Designing a minibinder against Methanolobus acylphosphatase

The starting design is an 87-residue helical minibinder that rests its second and third helices against the target, an acylphosphatase from Methanolobus. Every structure and binding outcome here comes from computation, not experiment.

Target: MKKRAEIIIHGRVQKAGFRDFIDEIAFDLDLNGRVRNLDDGTVQVICEGEDSSITILLEKVNITQYPIKVMSIDVVYKEPTGEYSTFDIIREEDLKEAMYEKIDTMVMHLRGICLSP

Starting binder: MSKEKIELLMSMLKELKRLFESGDPKNEGRMKSLEKRMMPVLKEEAKKESDPEAKEALRSVHASARQLDFTFYDAIMAQLERVKRAQ

On binder helix 2, K43 forms a salt bridge with target D30, hydrogen-bonds to N32 and touches T86. Binder A46 lies against target F27, K47 against D30, and K32 near the like-charged R91. On helix 3, R59 pairs with target D28, while H62 hydrogen-bonds to E24 and leans on F27. Binder R66 reaches target D23, I89 and the backbone of F87.

Each mutant is made from the best design so far, the incumbent, and compared with it. All replacements are in the binder.

1. Imagine a mutant that differs from the incumbent only by A46V. How would its affinity compare? Prediction: lower. A46 fits against target F27, and with valine the complex has no reliable pose. The branched side chain may be too bulky for that spot.

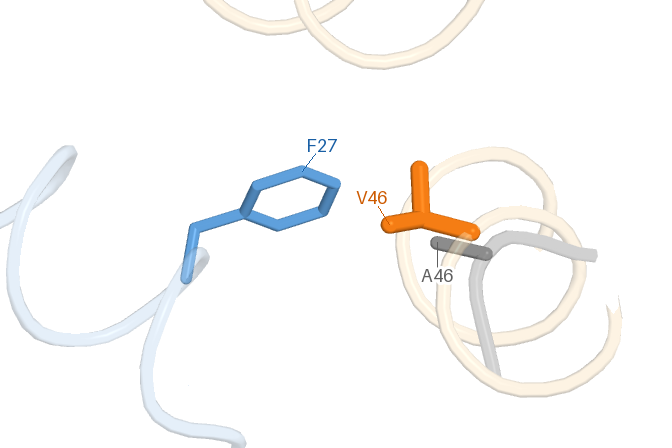
A46V overlaid on the earlier pose beside target F27, with the old side chain gray, the new one orange and target residues blue. The close-ups each come from a single predicted structure, whose polar contacts are dashed; the description keeps to bonds found in a majority of the models.

2. Following K43E/K47G/R59K, how does binding compare? Prediction: it is worse. No dependable pose emerges. Binder K43 and K47 meet target D30, and R59 pairs with D28, so reversing one charge and removing another plausibly suits this acidic patch poorly.

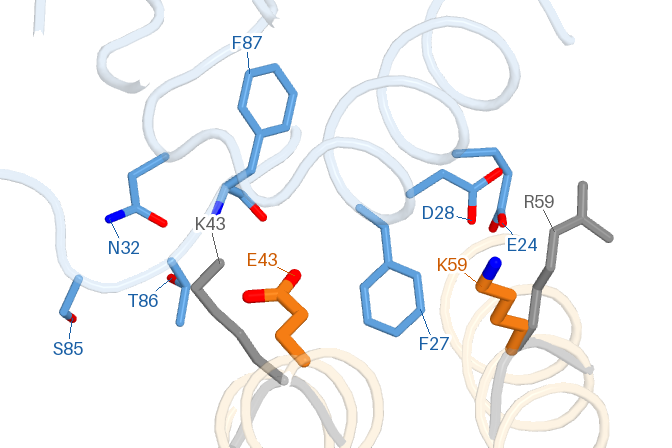
K43E and R59K overlaid on the earlier pose, near target F27, D28, N32 and T86.

3. Should we expect Q67R, on helix 3, to boost binding? Prediction: yes, a boost is likely. Glutamine only grazes target D20 and E24, whereas the longer, positive arginine lies against D20 and forms a salt bridge with E24. The pose shifts, taking binder K32 away from target R91 and costing H62 its hydrogen bond to E24. Better charge pairing probably explains the gain, and this mutant becomes the incumbent.

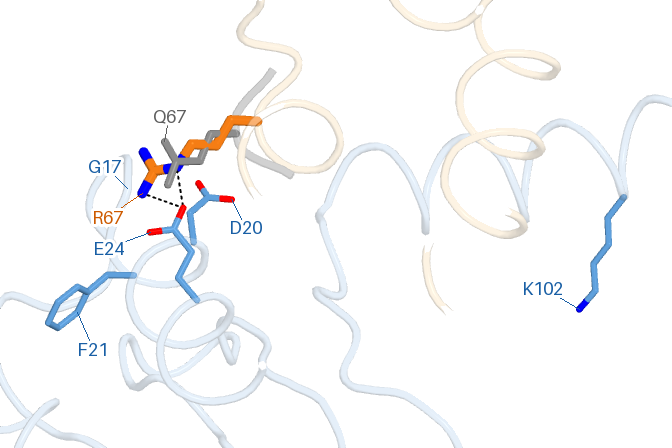
Q67R with target D20, F21 and E24.

4. Suppose the incumbent takes K32R/P40L/L58W. What happens to its affinity? Prediction: it falls. Binder K32 now pairs with target D94 and E97, but arginine merely brushes I89. L40 keeps proline's contact with target T86, and W58 meets F27 as faintly as leucine does. The pose moves and binder K47 leaves D30, so lost contacts with acidic residues may be the cost.

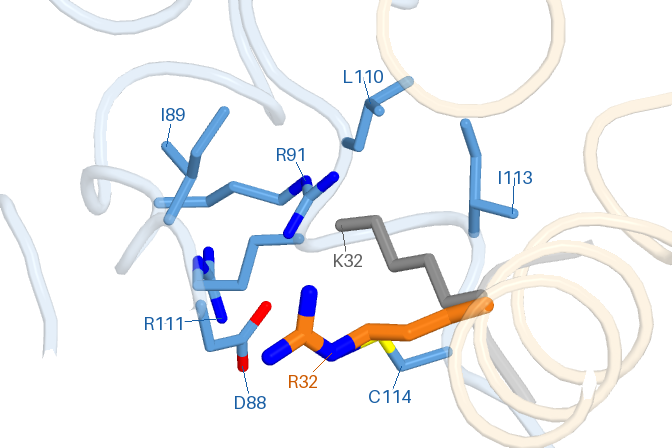
K32R near target D88, I89 and R91, with the old binder overlaid on the new pose.

5. After L42R/A63G/R66M, how does the binder fare? Prediction: it binds far worse. The complex cannot be placed with confidence. In the incumbent, L42 rests on target F27, A63 skims E24, and R66 forms salt bridges with D23 and D88. Methionine cannot make those bridges, arginine puts charge at a hydrophobic contact, and glycine may loosen the helix. Any of these could contribute.

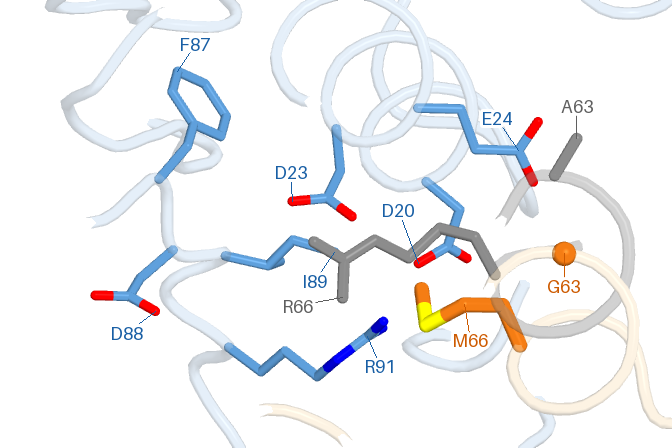
R66M and A63G near target D23, E24, D88 and I89.

6. Is S50T likely to strengthen binding? Prediction: no, expect about the same. Neither residue at this loop position keeps contact with the target, and the incumbent stays.

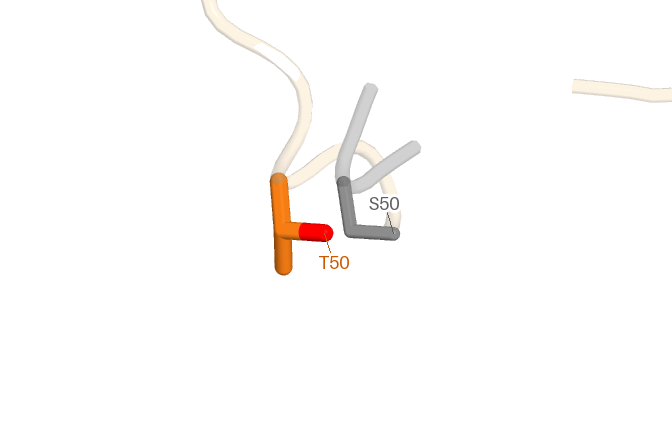
S50T, with no target residue close enough to draw.

7. Picture a mutant with E21P/K43F/H62R. Where would its affinity stand? Prediction: far lower. No trustworthy pose is found. Phenylalanine cannot supply K43's polar bonds to target D30, L31 and N32, and arginine may fit poorly where H62 nestles against D23, E24 and F27. Binder position 21 is off the interface, though proline could disrupt helix 1.

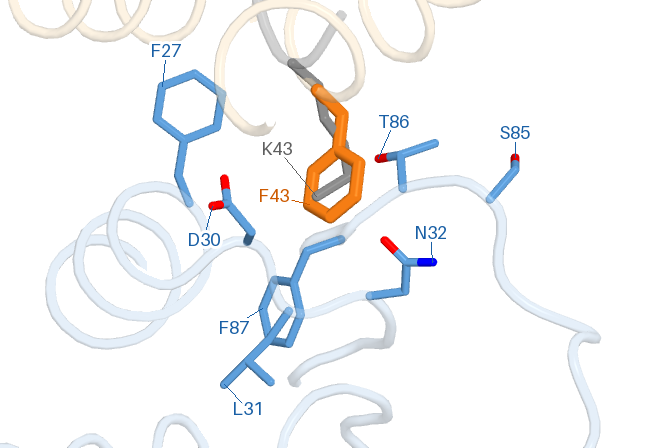
K43F near target D30, L31, N32 and T86.

8. With A86K, how does binding compare? Prediction: it is comparable. This helix 4 position has no lasting target contact either way. Binder R66 loses a backbone hydrogen bond to target R91, apparently at little cost, and the replacement is not kept.

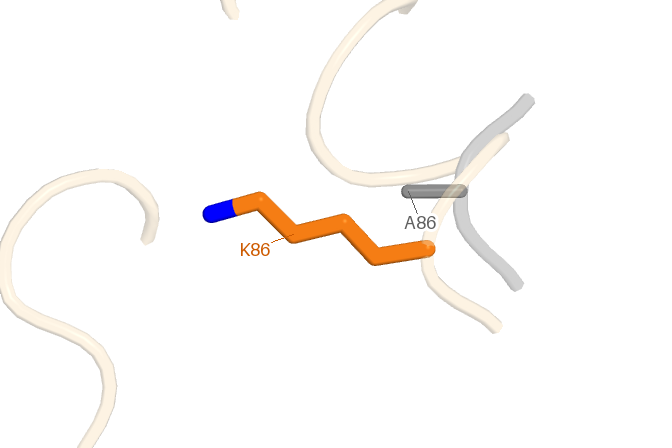
A86K, with no target residue within drawing range.

9. Should we expect a gain from K43E/K47R/L58I? Prediction: no, expect a decline. The binder adopts a different pose in which none of these positions holds the target. K43's bonds around target D30 disappear, as do K47's contact with D30 and L58's light touch on F27. Repulsion between E43 and D30 is a plausible cause.

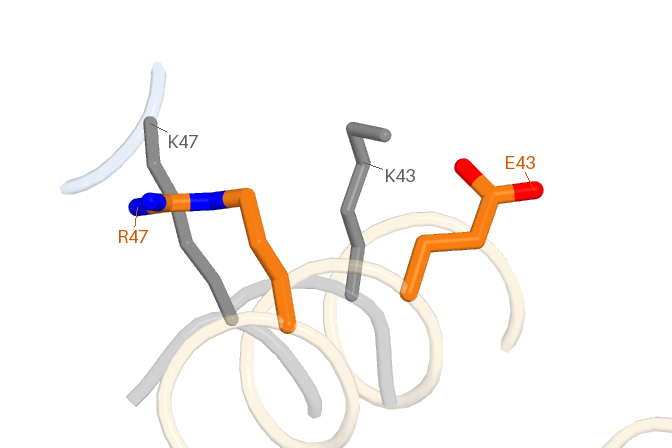
K43E and K47R, with the old binder overlaid on the new pose and no target residue close enough to draw.

10. Imagine the incumbent with A63P/R67Q/F72M. How would its affinity compare? Prediction: far lower. The pose becomes uncertain. Glutamine gives up the charge R67 offers target E24, and proline at 63, beside the same glutamate, could distort helix 3. Binder F72 sits in a loop without a regular target partner.

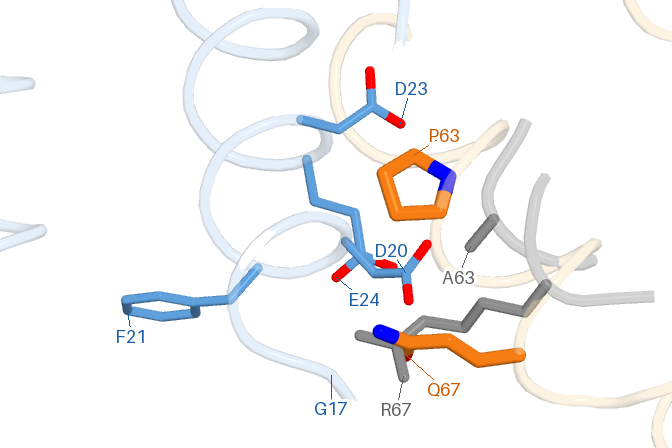
R67Q and A63P overlaid on the earlier pose, near target D20, D23 and E24.

11. Following E28K/S60A/A86K, how does the binder fare? Prediction: it binds better. These positions, on helices 2, 3 and 4, make no persistent target contact before or after, and K43 even loses its hydrogen bond to the backbone of target L31. Contacts do not explain the gain, though added positive charge may suit the acidic surface. A86K alone made little difference earlier. All three replacements join the incumbent.

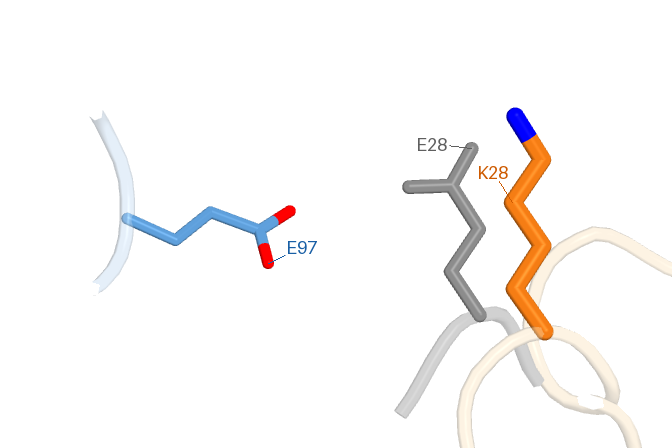
E28K with target E97.

12. Would H62R on its own boost binding? Prediction: no, expect a steep decline. Histidine hydrogen-bonds to target D23 and fits against D23, E24 and F27. Arginine forms a salt bridge with D23, keeps F27 and reaches the backbone of F87, while binder K32 gains a bridge to E97. Yet position 62 leaves target E24, and binder L42 comes off F27. The compact ring's fit seems to matter more than extra charge pairs.

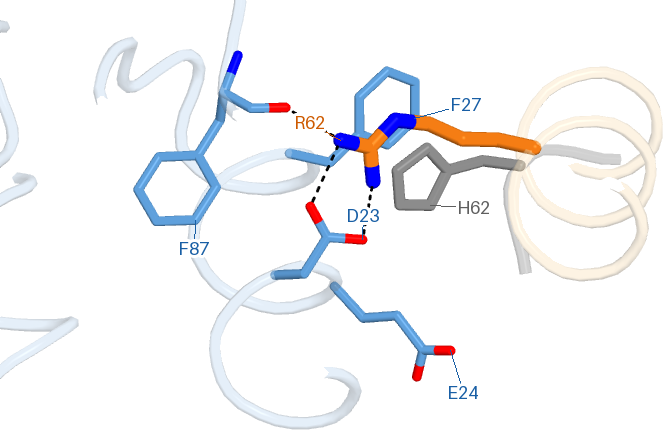
H62R with target D23, E24, F27 and F87.

13. Consider M39Y/P40M/R67Y. What becomes of affinity? Prediction: it drops sharply. No convincing pose remains. Binder M39 and P40 both rest on target T86, where larger side chains may crowd, and tyrosine cannot reproduce R67's salt bridge with E24.

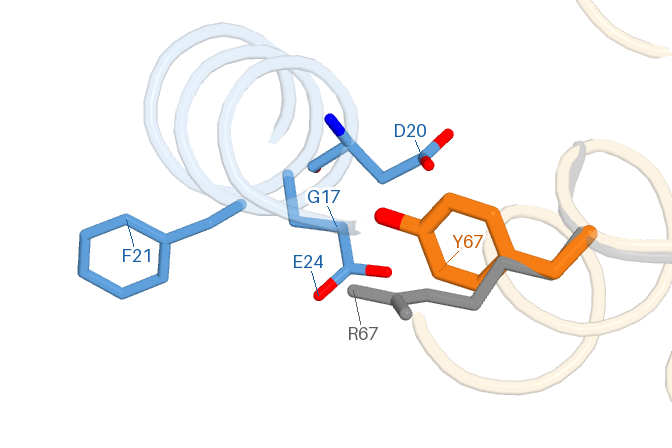
R67Y overlaid on the earlier pose, near target D20, F21 and E24.

14. After L19M/S50T/L68K, how does binding compare? Prediction: it is better. Position 19 is on helix 1, the others are in loops, and none engages the target steadily in either design. Contacts offer no explanation, and S50T alone was roughly neutral earlier. An effect on the binder's fold or overall charge is possible. This mutant becomes the incumbent.

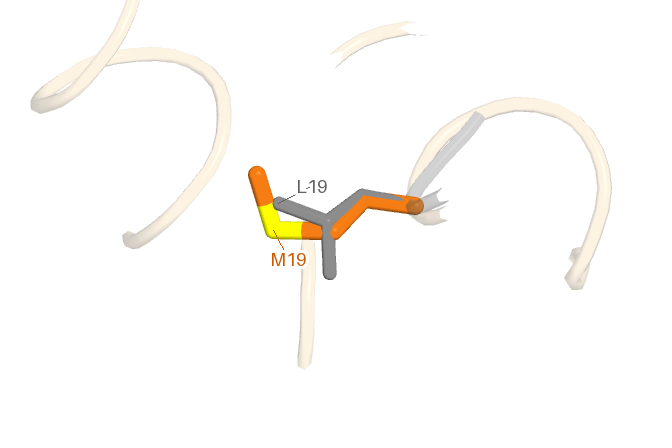
L19M, with the old binder overlaid on the new pose and no target residue close enough to draw.

15. Should we expect K47F/A63S/R66H to help binding? Prediction: no, expect a large decline. F47 still touches target D30 but loses the salt bridge K47 now makes, and S63 grazes E24 as alanine does. H66 stays against D23 and I89, with hydrogen bonds to D23 and R91, but lacks arginine's bridges to D23 and D88 and its bond to F87. Touching these aspartates appears a poor substitute for pairing with their charge.

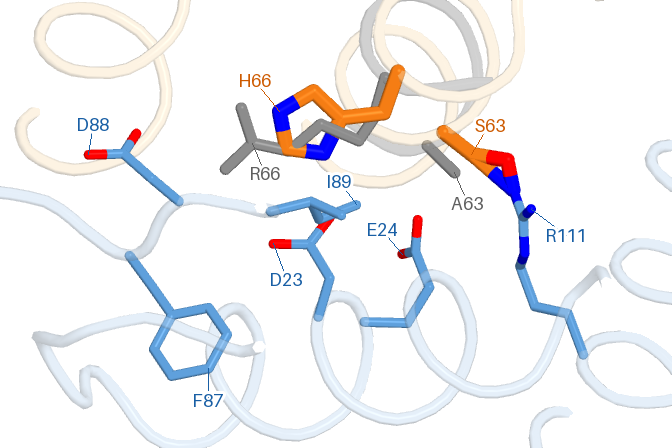
R66H and A63S with target D23, E24, D88 and I89.

16. Imagine K43E as the only replacement. How would affinity compare? Prediction: far lower. Glutamate lies against target F27 and T86 but forfeits lysine's salt bridge with D30 and hydrogen bond to N32. The pose shifts, and binder H62 loses D23 and E24. This position alone can therefore disturb the contacts of both helices, probably because an acid opposes D30.

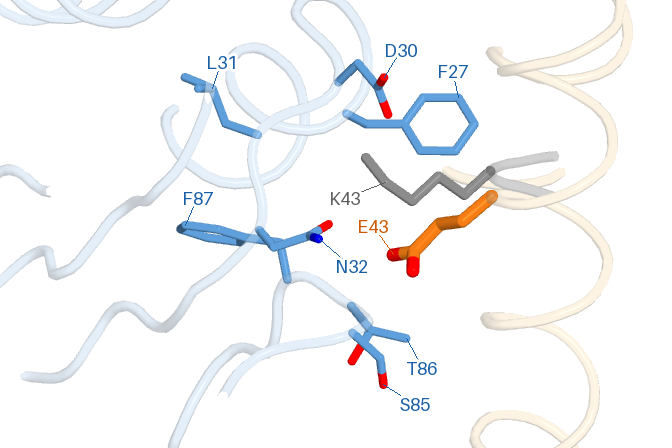
K43E with target F27, D30, N32 and T86.

17. Following K28E/K43I/K47H, how does the binder fare? Prediction: it binds far worse. I43 touches target F27 and T86 without lysine's bonds to D30 and N32, and H47 stays on D30 without a salt bridge. Binder position 28 remains out of steady contact. Leaving D30 without its positive partners is a likely cause.

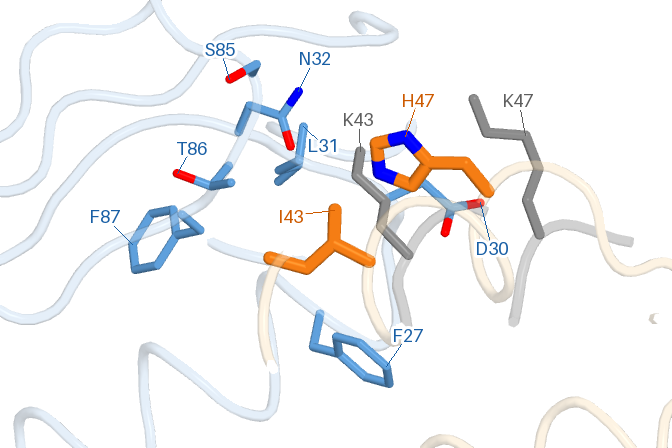
K43I and K47H with target F27, D30, N32 and T86.

18. Is K28E/P40A/R67Q likely to boost binding? Prediction: no, expect a large decline. Q67 trades the salt bridge with target E24 for a hydrogen bond and leaves D20, while A40 only skims T86 and position 28 still has no steady partner. Binder K47 also stops resting on D30, and H62 on E24. The result fits the earlier preference for arginine at 67, though the other replacements may contribute.

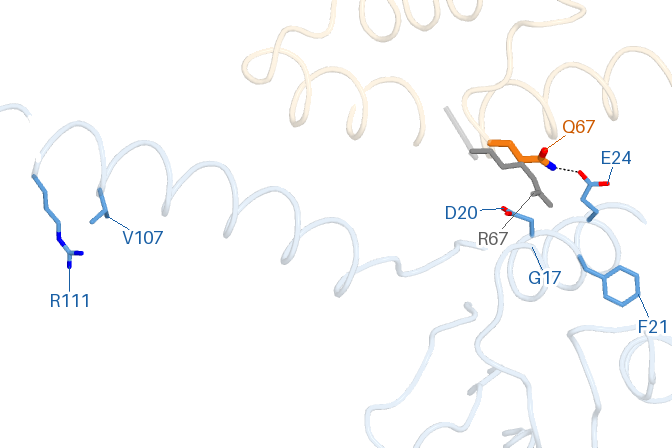
R67Q with target D20, F21 and E24.

The best design overall is mutant 14, carrying L19M/E28K/S50T/S60A/Q67R/L68K/A86K. It has a confidently modelled interface and is predicted to bind far better than the start.

Final binder: MSKEKIELLMSMLKELKRMFESGDPKNKGRMKSLEKRMMPVLKEEAKKETDPEAKEALRAVHASARRKDFTFYDAIMAQLERVKRKQ

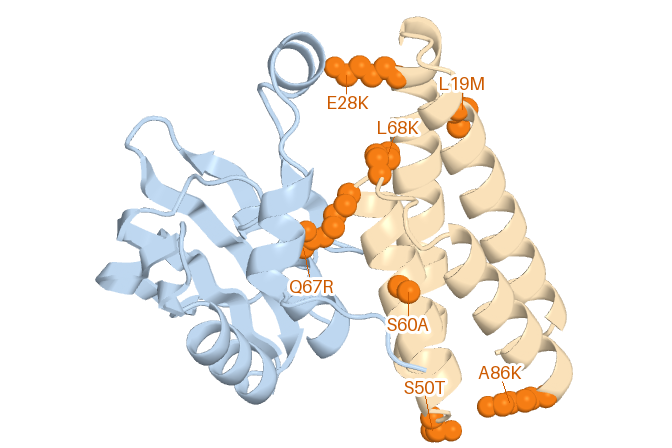
The final complex, with the target pale blue, the binder pale orange and side chains that differ from the start as orange spheres.

What does this target want? The predictions favor long, positive side chains on binder helices 2 and 3, facing its acidic residues: K43 and K47 for target D30, R59 for D28, R66 for D23 and D88, and R67 for D20 and E24. Single replacements support K43 and R67 directly, while the others were changed only in groups. Around target F27, the predictions favor a close fit from a small A46, a hydrophobic L42 and a compact H62, with binder M39 and P40 resting on target T86.

They disfavor an acid at 43, valine at 46, arginine at 62, and combinations that strip charge from the salt bridges or put proline into a helix. Replacements away from the interface can improve predicted binding, although the contacts do not reveal why.